Client: What surface of the target does the binder cover?

Consultant: A mostly helical patch, with adjoining loops, on a DNA-binding response regulator from Bacteroidota. It mixes hydrophobic side chains with charged, mainly acidic ones.

Client: The target sequence, possibly a single domain, is MIYCRIIIAESSDIMLNGIIELLQSKPHIEIKGKALRYNHLCALVETTPHDLVILGPMITERFSHQLMGYLVNRFPDIKIVQINLDDDEGIIFKKIQRVALSQVV

The starting design, a 68-residue minibinder, is MVERMKRLIRRKANAKFTKEDMEEVKEIVEEAKREGKEEEIKPILRLFGAMLPFFIKKKKEMEKEKNN

The two are predicted to dock like this:
């Protein structure tokens, strides 16, 4: 069972909080920070202990490829999970587990 | 139906959720039942349900005015 500390970024505050509500039903998920803007996300990544970053569906649908490039370039060890509107709770947790384990150890 | 629901959520993710929007959700659900596609729409309905309390909270925040 993986204990996972998450920073979540989304451009819609209603969507952001909806996703957090879905995730909070699981024991081993800890939301360490939430960001509505790129600069806030970067500040959280730099200052907040975390295991991965979640990008919400409103971000994923519009600028996910470009944003991922910027994040990986700035934070080479960053782990990112992208959520689509079609993802149910089970799919989201599978994505989290897959990414949390992807870098060996 | 899933595409109608996705468009509704995208449109309302930063906007006020109205009675007309709730009626549209009901229509989408009823259409999915008639077509036997309830399983296709179930995941996005769970997301909508999780968002719903925050639509209500945002409505209260917008109605609470600092200019009395």
């Amino acid at each position: 069972m993986i204990y996972c500390r998450i920073i979540i970024a989304e451009s819609s505050d209603i969507m952001l909080n909806g996703i957090i509500e879905l995730l909070q039903s699981k024991p081993h998920i800890e939301i360490k920070g939430k960001a509505l803007r790129y600069n806030h996300l970067c500040a959280l990544v730099e200052t907040t202990p975390h295991d991965l970053v979640i990008l919400g569906p409103m971000i994923t649908e519009r600028f996910s490829h470009q944003l991922m490039g910027y994040l990986v370039n700035r934070f080479p060890d960053i782990k990112i999970v992208q959520i689509n509107l079609d993802d149910d709770e089970g799919i989201i947790f599978k994505k989290i587990q897959r990414v949390a384990l992807s870098q060996v150890v | 139906m899933v595409e109608r629901m996705k468009r509704l959520i995208r449109r309302k993710a930063n906007a006020k959720f109205t009675k007309e929007d709730m009626e549209e959700v009901k229509e989408i659900v009823e259409e999915a039942k008639r077509e036997g596609k309830e399983e296709e729409i179930k995941p996005i309905l769970r997301l909508f349900g999780a968002m719903l309390p925050f639509f209500i909270k945002k409505k209260k925040e917008m109605e609470k005015e600092k200019n009395n």

Consultant: All structures and outcomes here are computed, so any statement about binding is a prediction from a modeled interface, not a measurement. Each trial makes substitutions in the binder and is compared with the baseline, the best design so far.

Client: What do A to K at position 13 and I to P at position 44 do?

Consultant: The predicted effect is negative. Neither this variant nor the start has a reliable placement on the target, so contacts cannot explain it. Proline may disturb helix 3, where position 44 sits.

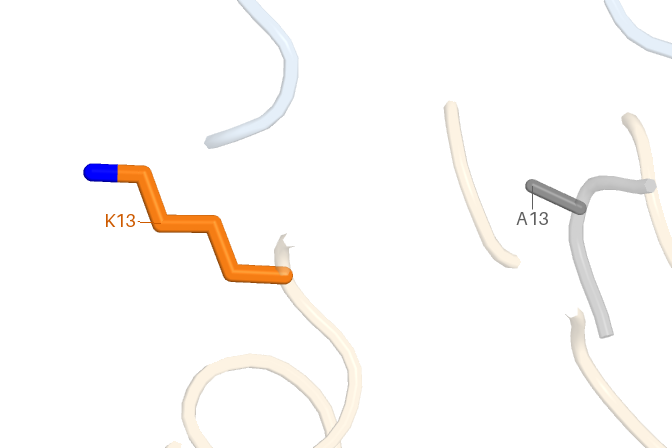
A to K at position 13, with the old binder overlaid on the new pose and no target residue near enough to draw; close-ups show old side chains gray, new ones orange and target residues blue. Each close-up shows one of several predicted models, with close polar atoms joined by dashes; the description keeps to bonds found in a majority of the models.

Client: And R to K at position 10 with F to K at position 54?

Consultant: That comes out behind in the prediction. Helix 1 keeps its charge and helix 3 trades a ring for a charge, but the binding mode remains uncertain.

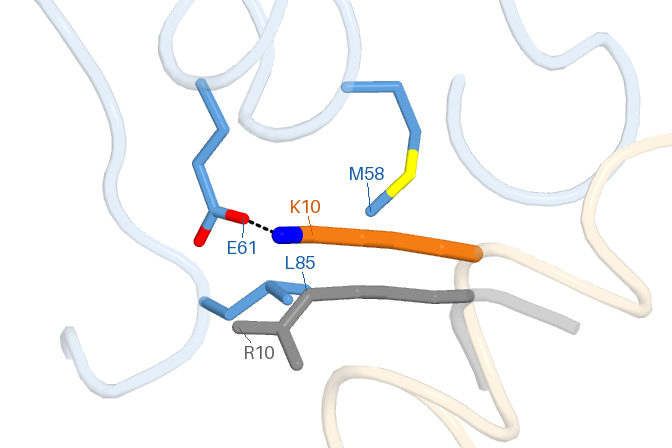
R to K at position 10, with target M58, E61 and L85.

Client: What about V to I at position 2 and M to L at position 51?

Consultant: They are expected to reduce affinity. Both are conservative hydrophobic exchanges, in helices 1 and 3, and there is no dependable pose to interpret.

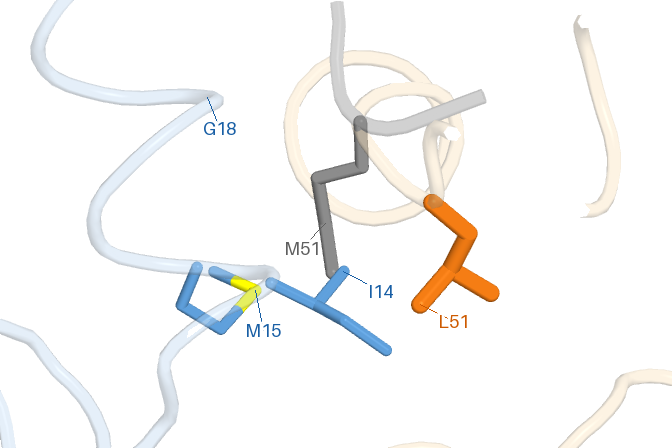
M to L at position 51, with target I14, M15 and G18.

Client: How about K to A at position 6, N to S at position 14 and F to Y at position 55?

Consultant: The predicted effect is negative. Two side chains in helix 1 shrink and a ring in helix 3 gains a hydroxyl, with the docking still unresolved.

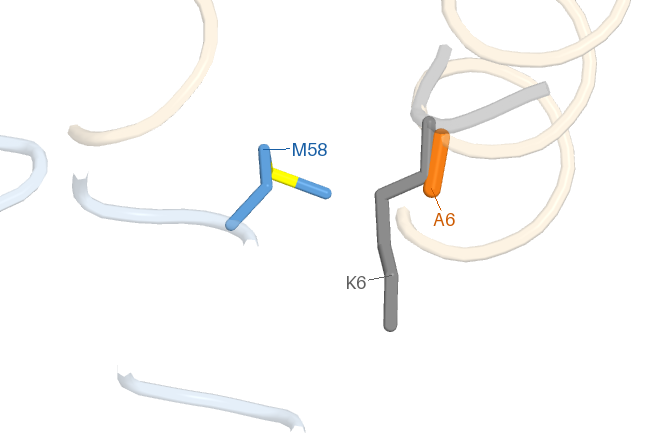
K to A at position 6, with the old binder overlaid on the new pose and target M58 drawn.

Client: And K to H at position 6 with R to W at position 10?

Consultant: This pair falls behind in the prediction. Rings replace two positive charges in helix 1, but no trustworthy contacts tell us why that loses. The start remains the baseline.

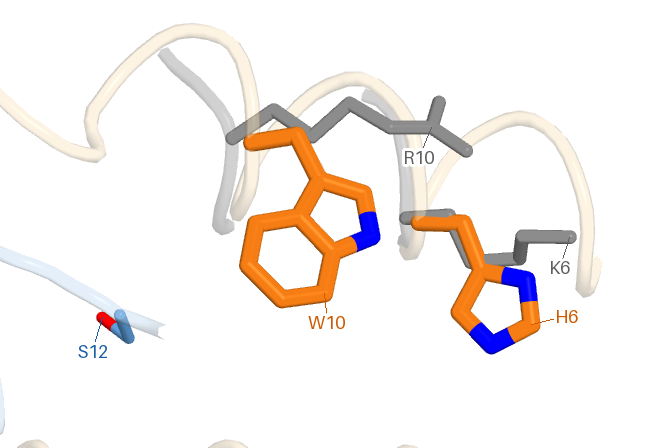
R to W at position 10 and K to H at position 6, with the old binder overlaid on the new pose and target S12 drawn.

Client: What follows from I to L at position 44 and F to Y at position 54?

Consultant: They are expected to enhance affinity greatly, and both enter the baseline. The binder now has a credible pose. In helix 3, L44 grazes the target's L85, while Y54 rests against the target's N17. Leucine generally suits helices better than isoleucine, and tyrosine's hydroxyl may suit this polar edge, but neither can take the credit alone.

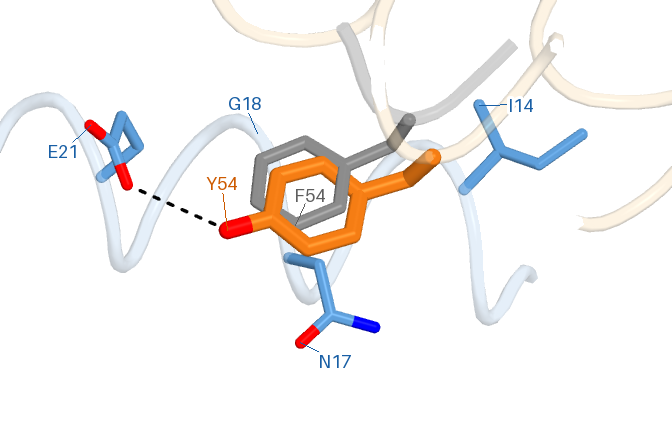
F to Y at position 54, with target I14, N17, G18 and E21.

Client: What about A to T at position 13 and F to L at position 55?

Consultant: The predicted effect is strongly negative. Like alanine, T13 in helix 1 makes a backbone hydrogen bond to the target's S12 and lies against its M15 and M58. L55 meets the target's I14, as the ring did. Unchanged partners leave the loss unexplained, though a branched threonine may fit less well.

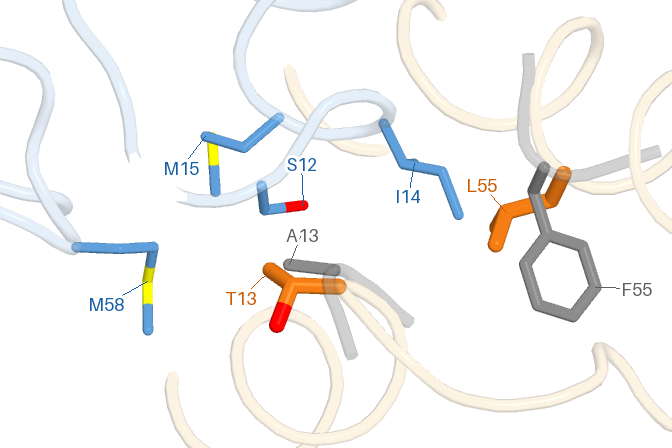
A to T at position 13 and F to L at position 55, with target S12, I14, M15 and M58.

Client: And A to K at position 50 with K to H at position 58?

Consultant: They come out far behind in the prediction, and the pose becomes unreliable. In helix 3, A50 nestles against the target's G18, E21 and L22, probably leaving little room for lysine. The binder's K58 forms a salt bridge with the target's D13, which a mostly neutral histidine would struggle to replace.

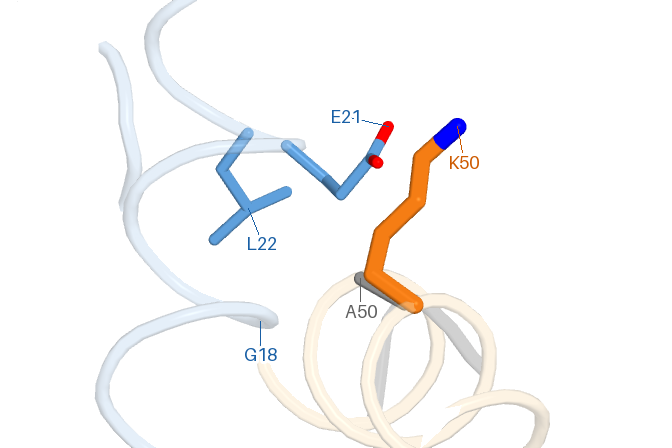
A to K at position 50, with target G18, E21 and L22.

Client: How do I to K at position 9, N to D at position 14 and Y to M at position 54 fare?

Consultant: A large reduction in affinity is expected, with no secure placement. In the baseline, I9 brushes the target's M15 and L85, N14 brushes its M58, and Y54 meets its N17. Putting a charge near hydrophobic residues at 9, or losing the ring at 54, could be responsible.

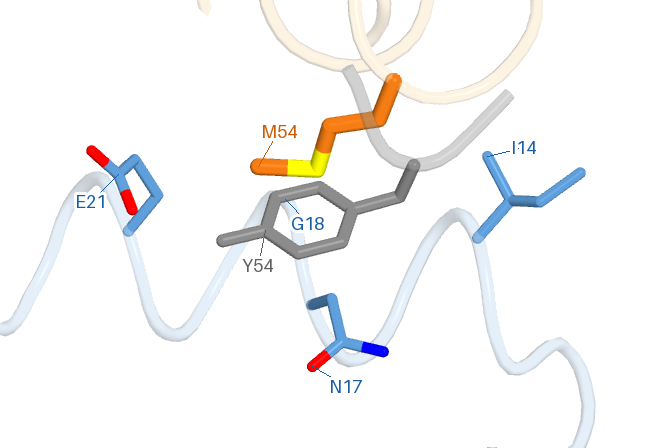
Y to M at position 54, with the variant overlaid on the earlier design's pose and target I14, N17, G18 and E21 drawn.

Client: What about A to E at position 50 and Y to L at position 54?

Consultant: The prediction puts them far behind, again without a settled pose. Glutamate would bring bulk and a like charge beside the target's E21, while leucine offers its N17 no polar group.

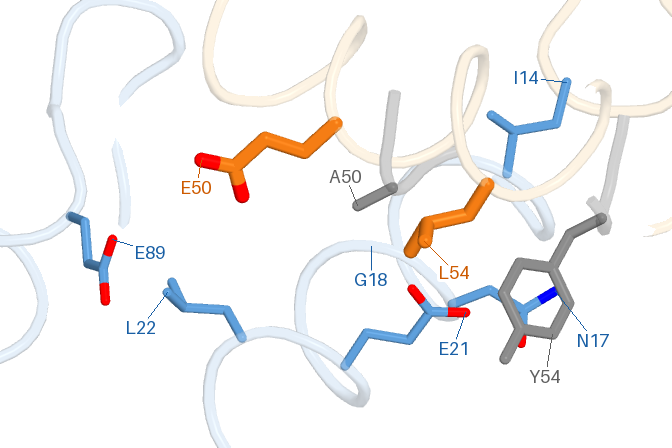
A to E at position 50 and Y to L at position 54, with target I14, N17, G18, E21, L22 and E89.

Client: And R to Y at position 10 with F to W at position 55?

Consultant: The predicted effect is strongly negative. The binder's R10 forms a salt bridge with the target's E61 and leans on its L85. Y10 touches the target's M58, E61 and L85 but loses the bridge, while W55 stays on its I14. The binder's N14 and Y54 also gain contacts with the target's S12 and E21, respectively. Extra packing may not repay a lost charge pair.

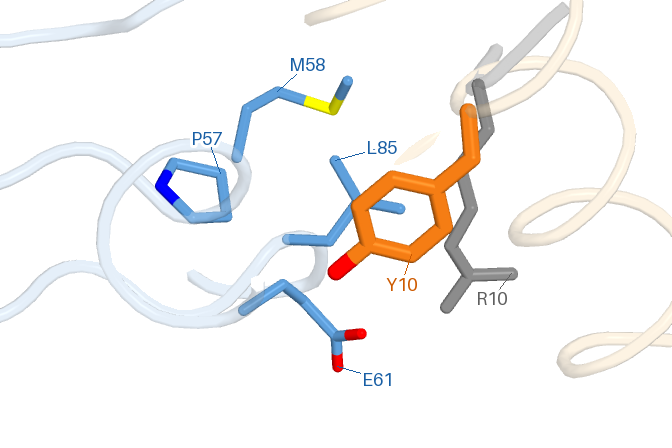
R to Y at position 10, with target P57, M58, E61 and L85.

Client: What of R to G at position 10 and A to I at position 50?

Consultant: They are expected to reduce affinity sharply, and the docking turns uncertain. Glycine cannot bridge to the target's E61 and tends to loosen helices. Isoleucine may crowd the target's G18, despite being hydrophobic like alanine.

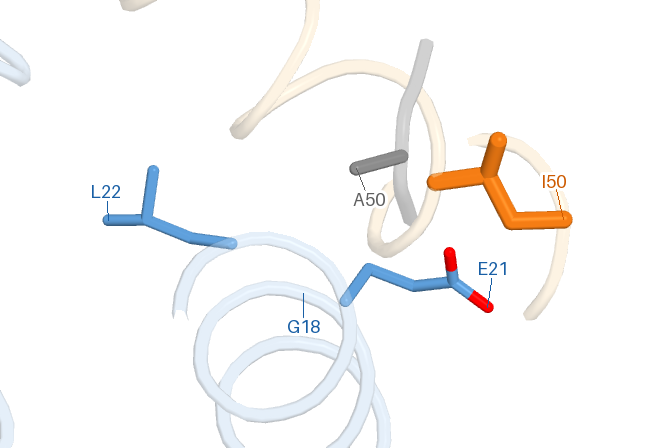
A to I at position 50, with target G18, E21 and L22.

Client: How about K to L at position 12 and F to Y at position 55?

Consultant: This pair comes out ahead in the prediction and is carried forward. L12 only skims the target's I14, as lysine did, and Y55 keeps the ring against that residue. The binder's K58 gains packing against the target's D13. A less charged neighbor may suit hydrophobic I14, but the contacts change too little to say. Y55 also appeared in an earlier losing trial, so context matters.

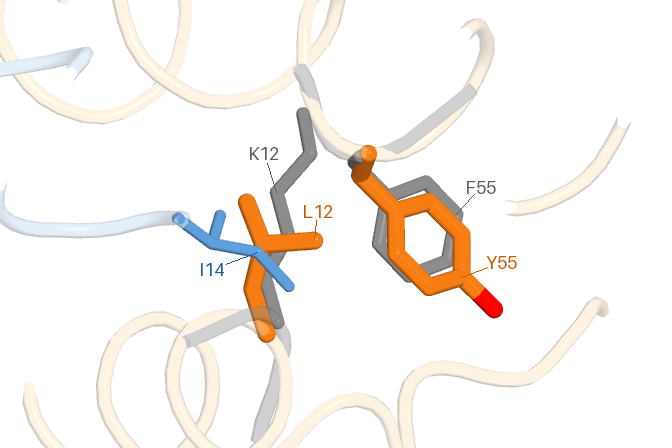
F to Y at position 55 and K to L at position 12, with target I14.

Client: And N to D at position 14, A to G at position 15 and M to F at position 22?

Consultant: The predicted effect is positive, and all three join the baseline. Where N14 grazed the target's M58, D14 forms a salt bridge with its R62. Position 15, in a loop, still just reaches the target's I14, against which L12 now packs properly. Position 22, in helix 2, makes no lasting target contact either way. The bridge is a plausible contributor, although D14 did not rescue the earlier variant containing K9 and M54.

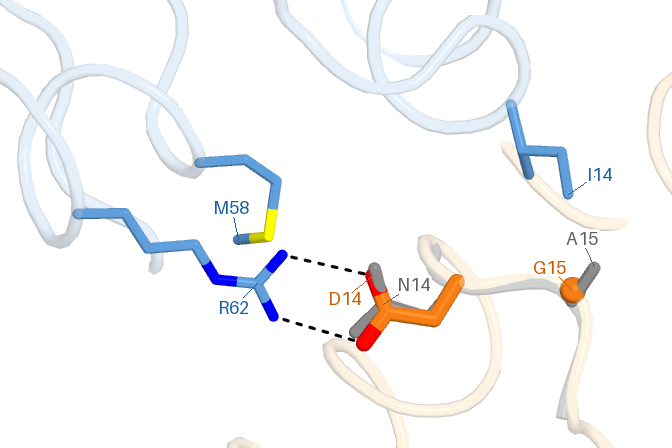
N to D at position 14 and A to G at position 15, with target I14, M58 and R62.

Client: What do R to K at position 46 and Y to G at position 54 do?

Consultant: They are expected to reduce affinity. In helix 3, K46 retains arginine's salt bridge with the target's E89 and adds packing on its L22 and E89. In this baseline, Y54 hydrogen-bonds to the target's D13 and covers its D13, I14 and N17. Glycine gives all that up, making it the likelier cause. The binder's L12 also loses its packing.

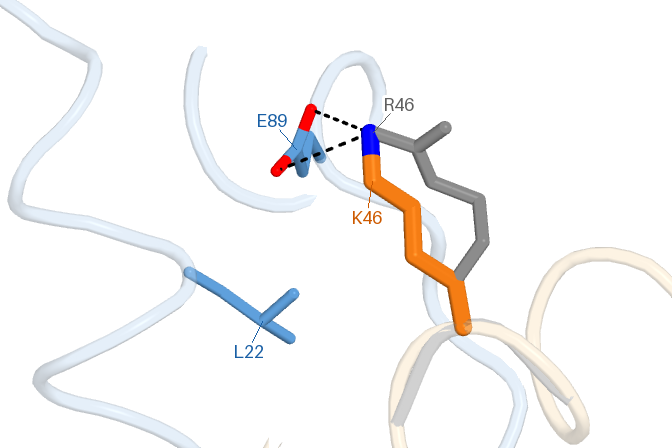
R to K at position 46, with target L22 and E89.

Client: And L to F at position 12, A to W at position 13 and A to S at position 50?

Consultant: The variant lands far behind in the prediction, with no convincing pose. Tryptophan probably cannot fit where alanine meets the target's M15 and M58. The larger ring beside the target's I14 and the new hydroxyl near its L22 may also matter.

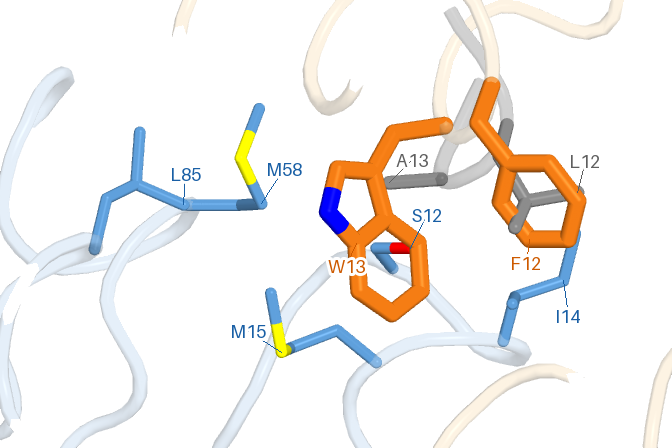
A to W at position 13 and L to F at position 12, with target S12, I14, M15, M58 and L85.

Client: What about K to Q at position 6 and A to V at position 13?

Consultant: The predicted effect is negative. Q6 keeps lysine's contact with the target's L85 but loses the packing and salt bridge with its D86. V13 still meets the target's M15 and M58, but the backbone hydrogen bond to its S12 disappears, as does L12's packing. Valine may nudge helix 1 away.

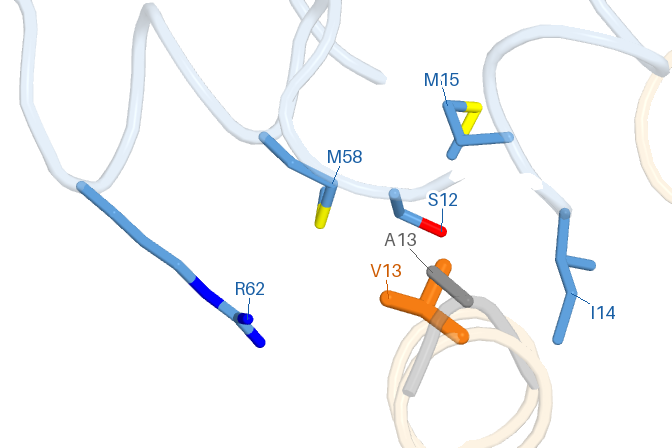
A to V at position 13, with target S12, I14, M15, M58 and R62.

Client: How do P to Y at position 43, L to S at position 47 and Y to Q at position 54 compare?

Consultant: They are expected to reduce affinity substantially. Y43 rests on the target's D88, as proline did. L47 lies against the target's M15 and L22, whereas serine hardly reaches L22. Q54 keeps the target's I14 and N17 but loses its D13. The binder's L12 and A50 also shed contacts, suggesting a looser interface.

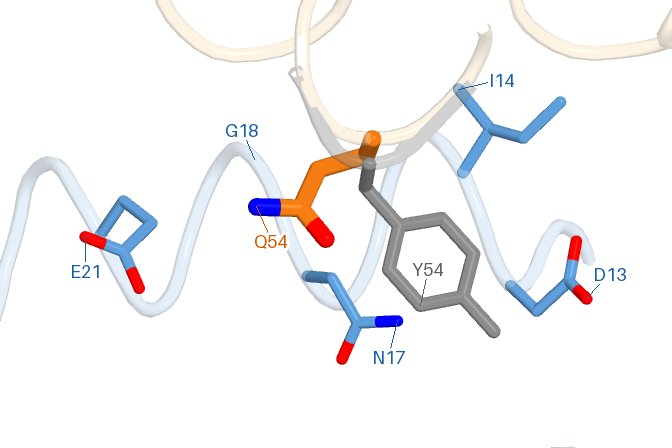
Y to Q at position 54, with target D13, I14, N17, G18 and E21.

Client: And L to W at position 12, D to Y at position 14 and K to R at position 58?

Consultant: The prediction leaves them far behind. W12 only grazes the target's I14. Y14 trades the salt bridge with the target's R62 for packing on its M58, and R58 trades the bridge with its D13 for packing on its I14. The binder's Y54 leaves the target's D13 to hydrogen-bond with its E21. Losing both bridges plausibly hurts.

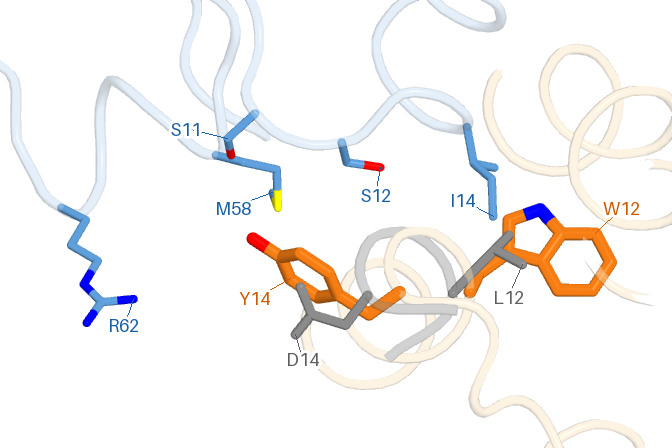
D to Y at position 14 and L to W at position 12, with target S11, S12, I14, M58 and R62.

Client: Which design is best overall?

Consultant: The one carrying L12, D14, G15, F22, L44, Y54 and Y55. It comes out far ahead of the start in the prediction, with a confidently modeled interface.

Its sequence is MVERMKRLIRRLADGKFTKEDFEEVKEIVEEAKREGKEEEIKPLLRLFGAMLPYYIKKKKEMEKEKNN

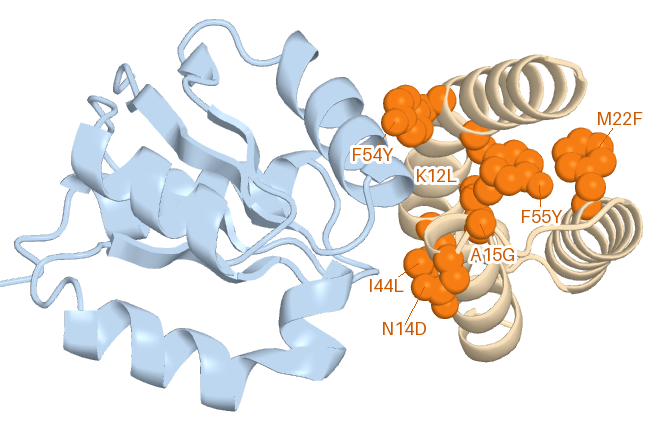
The final complex, with the target pale blue, the binder pale orange and side chains that differ from the start as orange spheres.

Client: So what does this target want from a binder?

Consultant: The predictions favor a hydrophobic center supplied by helices 1 and 3, with alanine at the close approaches: position 13 against the target's M15 and M58, and position 50 against its G18, E21 and L22. The binder's L12, M51 and Y55 cover the target's I14, L47 meets its M15 and L22, and L44 meets its L85 and D86. Tyrosine at 54 offers both a ring for packing and a hydrogen bond to the target's D13.

Around that center, they favor matched charges: binder K6, R10, R46 and K58 opposite target D86, E61, E89 and D13, respectively, and binder D14 opposite target R62. Since substitutions always came in groups, these individual preferences are inferences. The predictions argue against enlarging either alanine, shrinking L47, replacing Y54 or trading salt bridges for bulk.